# Fitting a minibinder to a Lactococcus integrase

The surface we want to cover belongs to a site-specific integrase from Lactococcus laudensis, possibly a single domain of it. It is mostly helical, with aromatic and aliphatic side chains lying among lysines, an arginine and a cluster of glutamates. Every structure and outcome here is a computer prediction, untested at the bench.

Here is the target: MYDWDEIVAEFNIEMQIKGFSEKTIQNYYYKLKKSKMFFESQGIKYIDTITKQDIKKYILFLREEGAQAIYIKGTSNNYQLIHLKMKLEKNTEN

And here is the starting minibinder, 65 residues long: NELAEALRIAERIWRSYKEREAAIEQIEDERERLRESRKNFRELLKSLAVASDEINEYVAREAAQ

Backbone model:
Amino acid sequence: MYDWDEIVAEFNIEMQIKGFSEKTIQNYYYKLKKSKMFFESQGIKYIDTITKQDIKKYILFLREEGAQAIYIKGTSNNYQLIHLKMKLEKNTEN
Amino acid sequence: NELAEALRIAERIWRSYKEREAAIEQIEDERERLRESRKNFRELLKSLAVASDEINEYVAREAAQ
Repeated sequence: MYDWDEIVAEFNIEMQIKGFSEKTIQNYYYKLKKSKMFFESQGIKYIDTITKQDIKKYILFLREEGAQAIYIKGTSNNYQLIHLKMKLEKNTEN
Repeated sequence: NELAEALRIAERIWRSYKEREAAIEQIEDERERLRESRKNFRELLKSLAVASDEINEYVAREAAQ
């Protein structure tokens, strides 16, 4: 029966002992907190109760989150152009 | 297929975790079994953290095409 905070804290201490940079430790900590927040939102309090479906849901969440960020930040004009092109292709088929 | 790649990553992470769990269950010494079980959970969390970077890189590559 393993609490998320307990395992994350052990990971953080392990990285400090191994001499990881503070920035690297912060990056890992952020990613571990993200996974914790996601699984808690799914009703999972203890890491040892994680199922295969929980892992799949998390990976798909990361995929959608990453795709959404790229469309908003770096390719919004390209996204709009792709949408317009698809609409134009539909109209010409009619 | 981008969706297929993401699910393949999830399958790999789950399979590795369960394979280690099965090996750990064969350990007779209770103290060693508990130590390895906690280590397996840390490896699972590490895999999920690494997967975040892996997914972001893959998504960025697909968007660039």

The binder's first helix lies along target I55, K56 and I59. Its second sets F41, L45 and L48 against hydrophobic target residues, and R38 and R42 against the glutamates. In each round, a script makes one or more substitutions in the best design so far, which we call the template.

## The middle of the interface

Round 1 pairs E11N in the first helix with L45Y in the second, and comes out far behind in the prediction. In the template, binder E11 forms salt bridges with target K52 and K56, while L45 nestles against target W4, I7 and I47. The variant cannot be placed reliably. Losing the charge could hurt, as could forcing a larger, more polar ring into a hydrophobic site, but we cannot separate the effects.

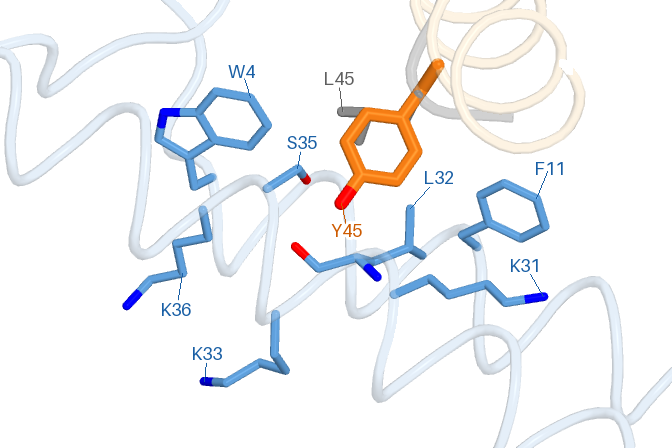
L45Y is overlaid on the earlier pose near target W4, L32 and S35, with the old side chain gray, the new one orange and target residues blue. These views use one predicted model apiece and draw its polar contacts as dashes; the description keeps to bonds found in a majority of the models.

Round 2 makes a single substitution in the second helix, K39Q, and scores far below the template. Binder K39 has no lasting contact with the target, yet with glutamine there the binder's placement becomes uncertain. The contacts do not explain this.

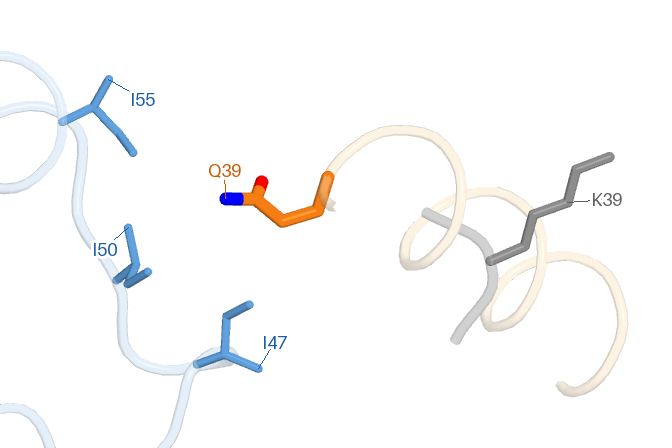
K39Q is overlaid on the earlier pose, with target I47, I50 and I55.

In round 3 we try K46R, further along that helix, and it falls far behind. Binder K46 rests against the ring of target F11. Arginine preserves the positive charge, but the prediction finds no dependable arrangement for the complex, so we have no new contacts to interpret. The starting design remains our template.

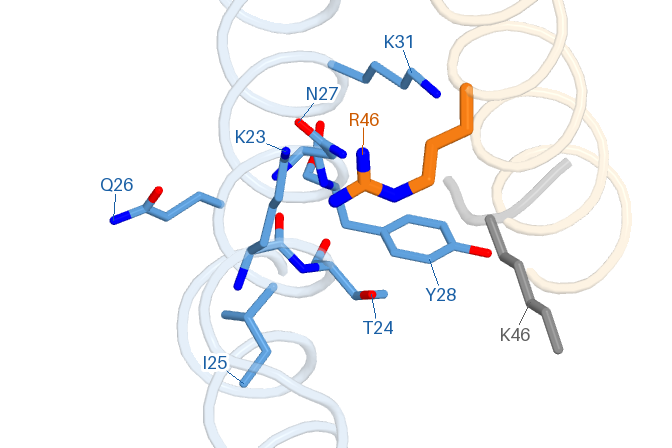
K46R is overlaid on the earlier pose, with target T24, N27, Y28 and K31.

## The basic patch and the hydrophobic centre

Round 4 brings E2A and L7E to the first helix, and the pair comes out ahead. Binder position 2 gives up its salt bridge to target R63, though the alanine still touches that residue, and binder E5 now pairs with the arginine. Where L7 had no regular partner, E7 forms salt bridges with target K52 and K56. Nearby, binder A6 settles against target I59 and L60 as A10 leaves I59.

Placing an acid beside those lysines is a plausible source of the gain, although neither substitution is tested alone. Both enter the template.

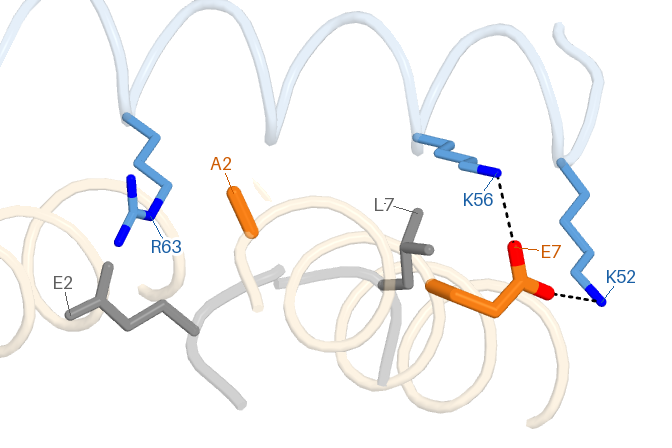
E2A and L7E appear with target K52, K56 and R63, the old binder overlaid on the new pose.

Round 5 combines E11H, I13L, R42S and L45M, and scores far below the new template. In the first helix, H11 offers target K52 a hydrogen bond in place of a salt bridge, and L13 loses hold of target I55. In the second, S42 still meets target F11 but lacks the arginine's salt bridges to E10 and E14. M45 keeps target W4 and L32 while losing I7, V8 and I47. Both charge pairing and hydrophobic fit seem to suffer, and no single substitution can take the blame.

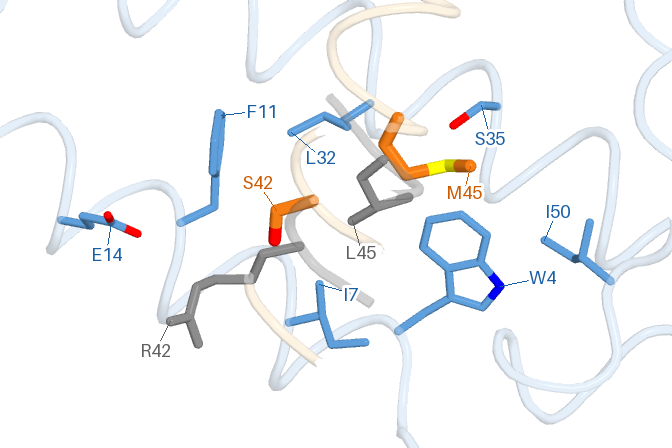
L45M and R42S are shown with target W4, I7, F11, E14 and L32.

With A10F, F41Y, L48Q and A60Q, round 6 lands far behind in the prediction. The binder adopts a different pose altogether. Its position 10 leaves target I55 and K56 for N77, and position 41 leaves target Y2, I7, I47 and D48 for L81, L84, K85 and L88. Binder L48 had sat among target F39, I55 and Y58, whereas Q48 hydrogen-bonds to N77. Position 60 moves from the vicinity of target I70 to K23. Perhaps added bulk at a close approach and added polarity in the centre together spoil the original fit.

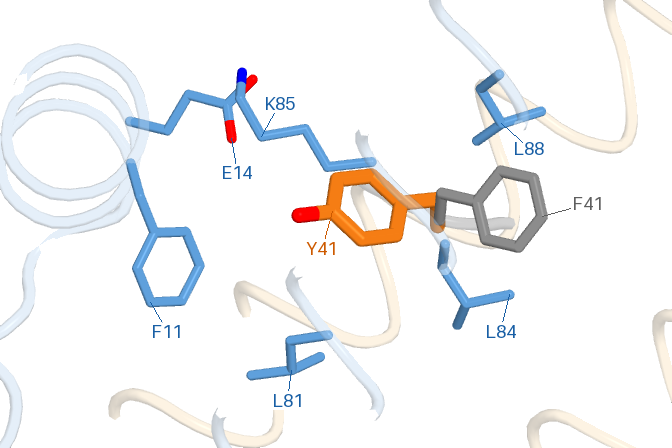
F41Y appears with target L81, L84, K85 and L88, the old binder overlaid on the new pose.

Round 7 tests S52V in the second helix, and it scores above the template. The serine touches target L62; valine keeps that contact and also reaches target K31. Elsewhere, binder L48 picks up target W4, and binder Y58 meets target R63. A lysine has a long hydrocarbon stem beneath its charge, so a nonpolar side chain probably suits this spot better than a hydroxyl does. We carry V52 forward.

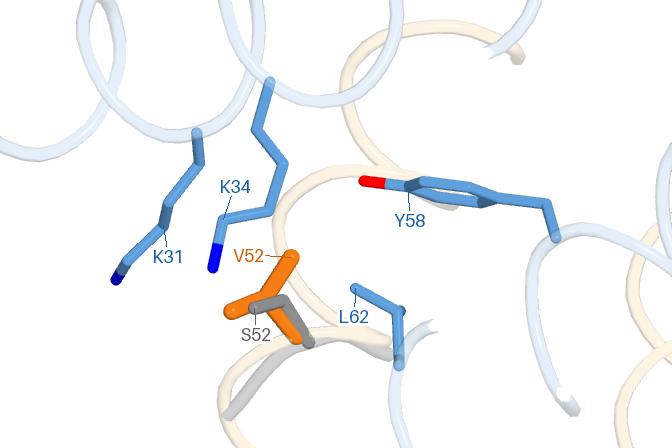
S52V is shown among target K31, K34, Y58 and L62.

## Around target R63 and the aromatic residues

Round 8 introduces A2D near the binder's amino terminus and comes out level with the template. Aspartate keeps the alanine's contact with target R63 and adds a salt bridge, while binder L48 loses target I55. Binder E5 already pairs with that arginine, which may leave little for another acid to contribute. A2 stays.

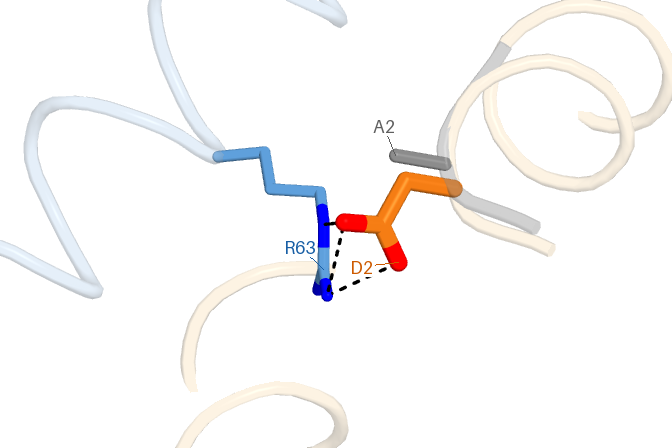
A2D is shown beside target R63.

Next is K46W, in round 9, which scores below the template. The lysine lies against target F11, and the tryptophan spreads over F11, M15 and Y28. Meanwhile, binder L48 loses target W4 and I55. One reading is that accommodating the big ring disturbs the central packing, so a wider local contact brings no overall benefit.

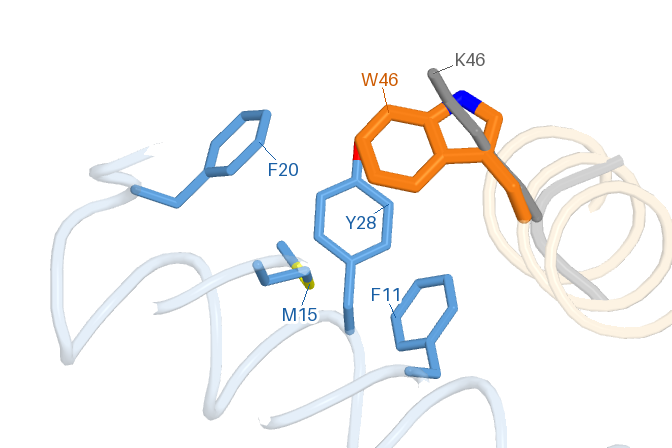
K46W is shown with target F11, M15, F20 and Y28.

Round 10 puts F41Y and A49E into the second helix, and the result is far behind. The tyrosine keeps target I47 but exchanges Y2, I7 and D48 for W4 and I50, and hydrogen-bonds to target S35. Binder E49 retains the alanine's contact with target K31 but loses Y28. Binder R38 also loses its salt bridge to target E6, and first-helix contacts with target I55 and I59 drop away. The hydroxyl may redirect the ring, or glutamate may fit poorly where alanine sat.

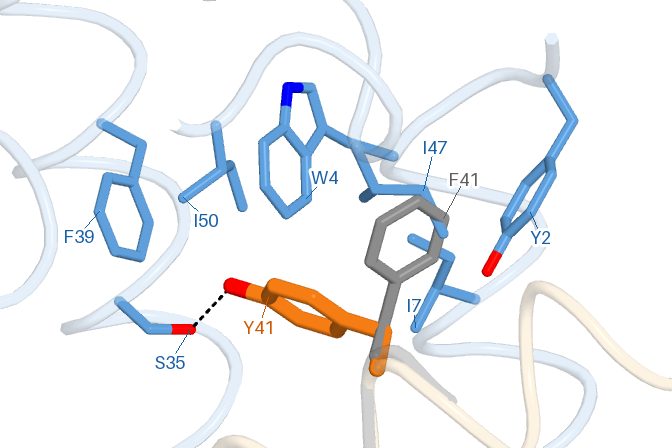
F41Y appears with target Y2, W4, S35, I47 and I50, the old binder overlaid on the new pose.

## The rim of the interface

For round 11 the substitution is A60E, near the end of the second helix, and the prediction is essentially unchanged. Alanine only grazes target I70, while glutamate makes fuller contact. That extra reach seems to count for little, and we keep A60.

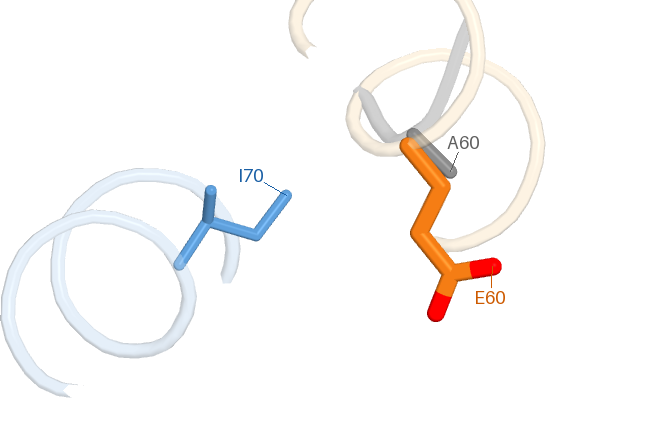
A60E is shown next to target I70.

Round 12 tries V52L and scores about even with the template. Leucine touches target K31 and L62, as valine does, and extends to K34. The site apparently accepts either aliphatic side chain without rewarding the larger one, so valine remains.

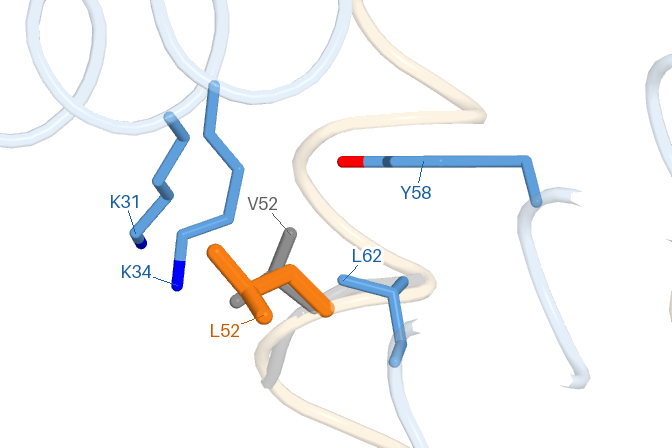
V52L is shown among target K31, K34, Y58 and L62.

L3W, at the start of the first helix, gives a tie in round 13. The leucine skims target K56 and L60, and the tryptophan lies more fully against L60. Added hydrophobic bulk seems to buy little at this edge, and the template is unchanged.

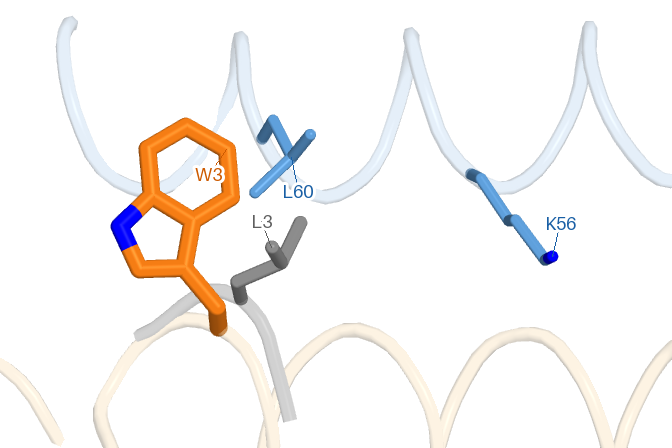
L3W is shown with target K56 and L60.

Round 14 joins E11I to A60N and comes out behind. Binder E11 has a salt bridge to target K52, whereas isoleucine hardly reaches the lysine. N60, like the alanine, only brushes target I70. Binder L3 gains target L60, and L48 loses target W4. The missing charge pair is the likelier cause, though this round does not isolate it.

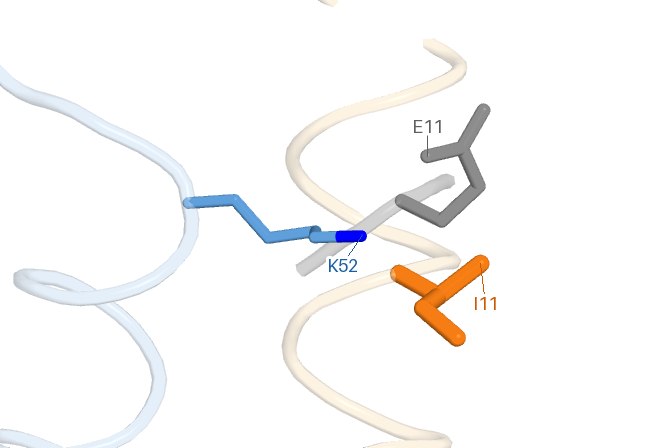
E11I is shown beside target K52.

In round 15, K46S and A60I together score far below the template. Serine still touches target F11, and isoleucine makes only glancing contact with target I70 and L84. The losses appear elsewhere: binder R42 no longer lies against target E14, and L48 parts from target W4 and I55, although L44 gains target I50. A long, flexible side chain at position 46 may help seat the helix, but I60 could share responsibility.

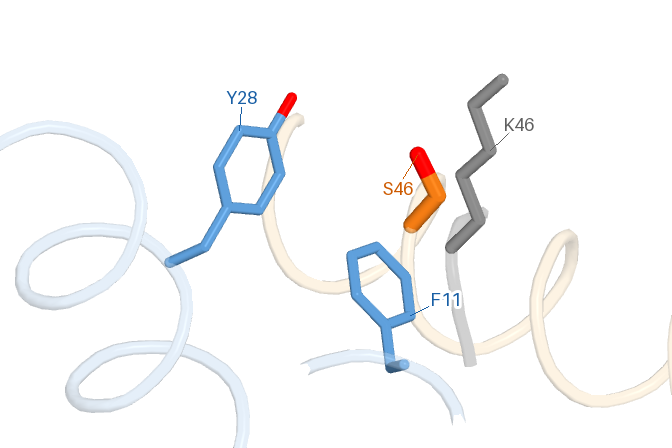
K46S is shown with target F11 and Y28.

Round 16 makes the substitutions N1S, L3D, L34E and K39Q, and comes out ahead in the prediction. Binder D3 turns the leucine's marginal contact with target K56 into a salt bridge. In the second helix, L34 scarcely reached target Y2, while E34 rests against it and forms a hydrogen bond. Position 1 remains without a partner, Q39 just grazes target E14, and binder V52 gains target K34.

The new polar contacts are an appealing explanation, but the credit belongs to the group, and all four join the template. Notice that this includes K39Q, which fell far behind on its own in round 2. Its effect apparently depends on the surrounding sequence.

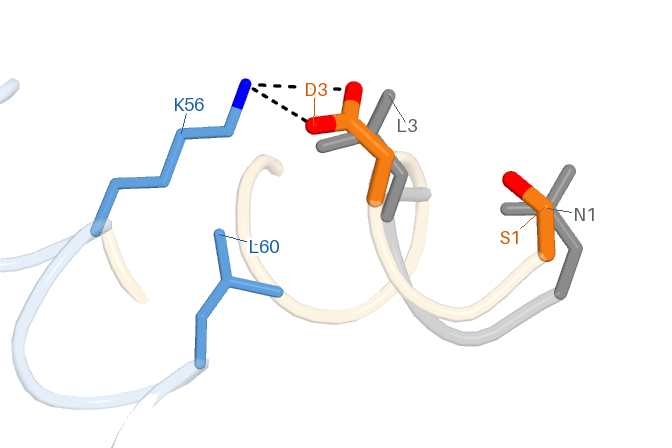
L3D and N1S are shown with target K56 and L60.

## Along the second helix

Round 17 takes R20N in the first helix with V50Q in the second, and finishes level. Neither arginine nor asparagine at position 20 engages the target. Binder V50 has no steady partner either, but Q50 hydrogen-bonds to target Y28. The backbone of binder L48 gains a hydrogen bond to target Y58, A49 meets target L32, and V52 loses target K34. These new hydrogen bonds bring no net advantage, possibly because water serves those groups equally well. Neither substitution is kept.

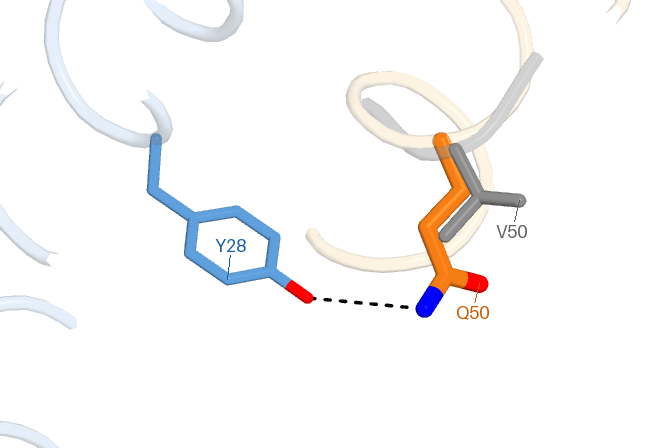
V50Q is shown beside target Y28.

Round 18 pairs K46R with Y58N on the binder and scores on a par with the template, which stands. Lysine here touches target F11 and Y28, while arginine touches only F11. Binder position 58 has no persistent contact before or after, and V59 loses target G66. Arginine is thus tolerated in this setting despite its large setback in round 3, a difference the contacts leave unexplained.

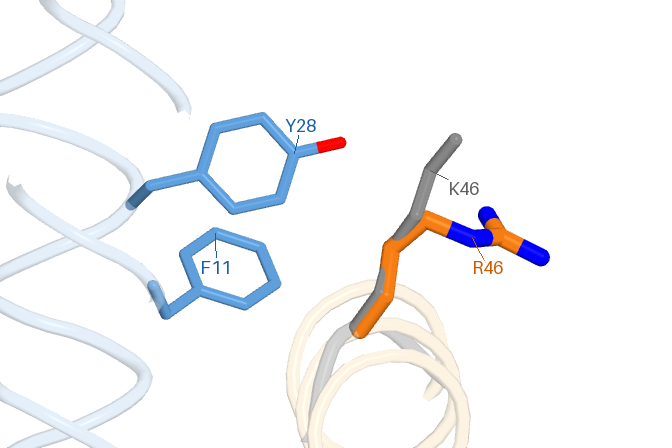
K46R is shown with target F11 and Y28.

With R38Q and I55M, round 19 comes out far behind. Binder Q38 stays against target Y2 but loses the arginine's salt bridge to E10. Binder M55 meets the same target residues as the isoleucine: I59, L62 and R63. Further off, binder E5 loses its bridge to target R63, R42 its packing against target E14, and L48 its contact with target W4. Removing a positive charge from beside the glutamates is a reasonable suspect, though methionine's different shape may matter too.

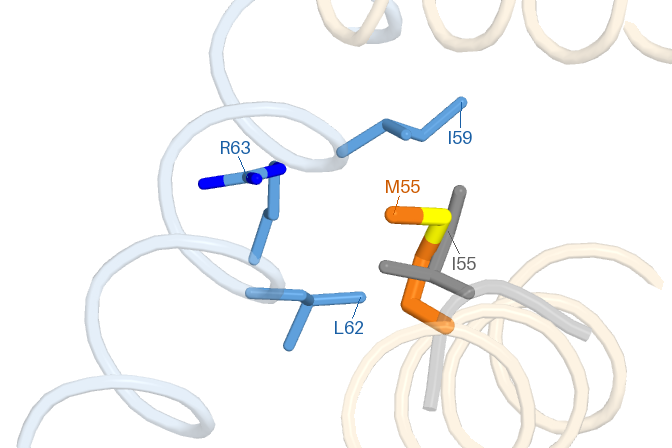
Binder I55M is shown with target I59, L62 and R63.

## The whole interface

The best design overall is the template from round 16, which scores far above the start. It carries N1S, E2A, L3D, L7E, L34E, K39Q and S52V, and its interface is predicted with confidence.

Here is its sequence: SADAEAERIAERIWRSYKEREAAIEQIEDERERERESRQNFRELLKSLAVAVDEINEYVAREAAQ

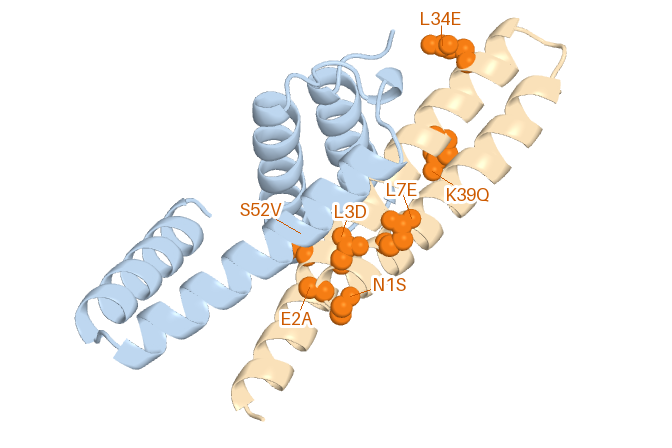
The final complex has the target in pale blue and the binder in pale orange, with side chains that differ from the start as orange spheres.

So what does this target want? The predictions favor a hydrophobic centre on the binder's second helix: F41 against target Y2, I7 and I47, L45 against W4, V8 and L32, and L48 against F39, I55 and Y58. Binder I13, W14 and I55 extend that surface, with small alanines at 10 and 49. At position 52, valine is favored over serine, and leucine does about as well.

Around the centre, they favor complementary charge. Acids at binder positions 3, 7 and 11 face target K52 and K56, binder E5 and E62 pair with target R63, and D53 pairs with target K31. Binder R38 and R42 answer the acidic patch at target E10 and E14, E34 hydrogen-bonds to target Y2, and a long basic side chain at 46 covers target F11.

The predictions argue against tryptophan at 46 and, on the evidence of combined substitutions, against tyrosine at 41 or 45, a polar residue at 48, and removing the charge at 11, 38, 42 or 46. Extra bulk at rim positions 3 and 60 earns nothing. The favored binder keeps its hydrophobic centre intact and meets the charges around it with their opposites.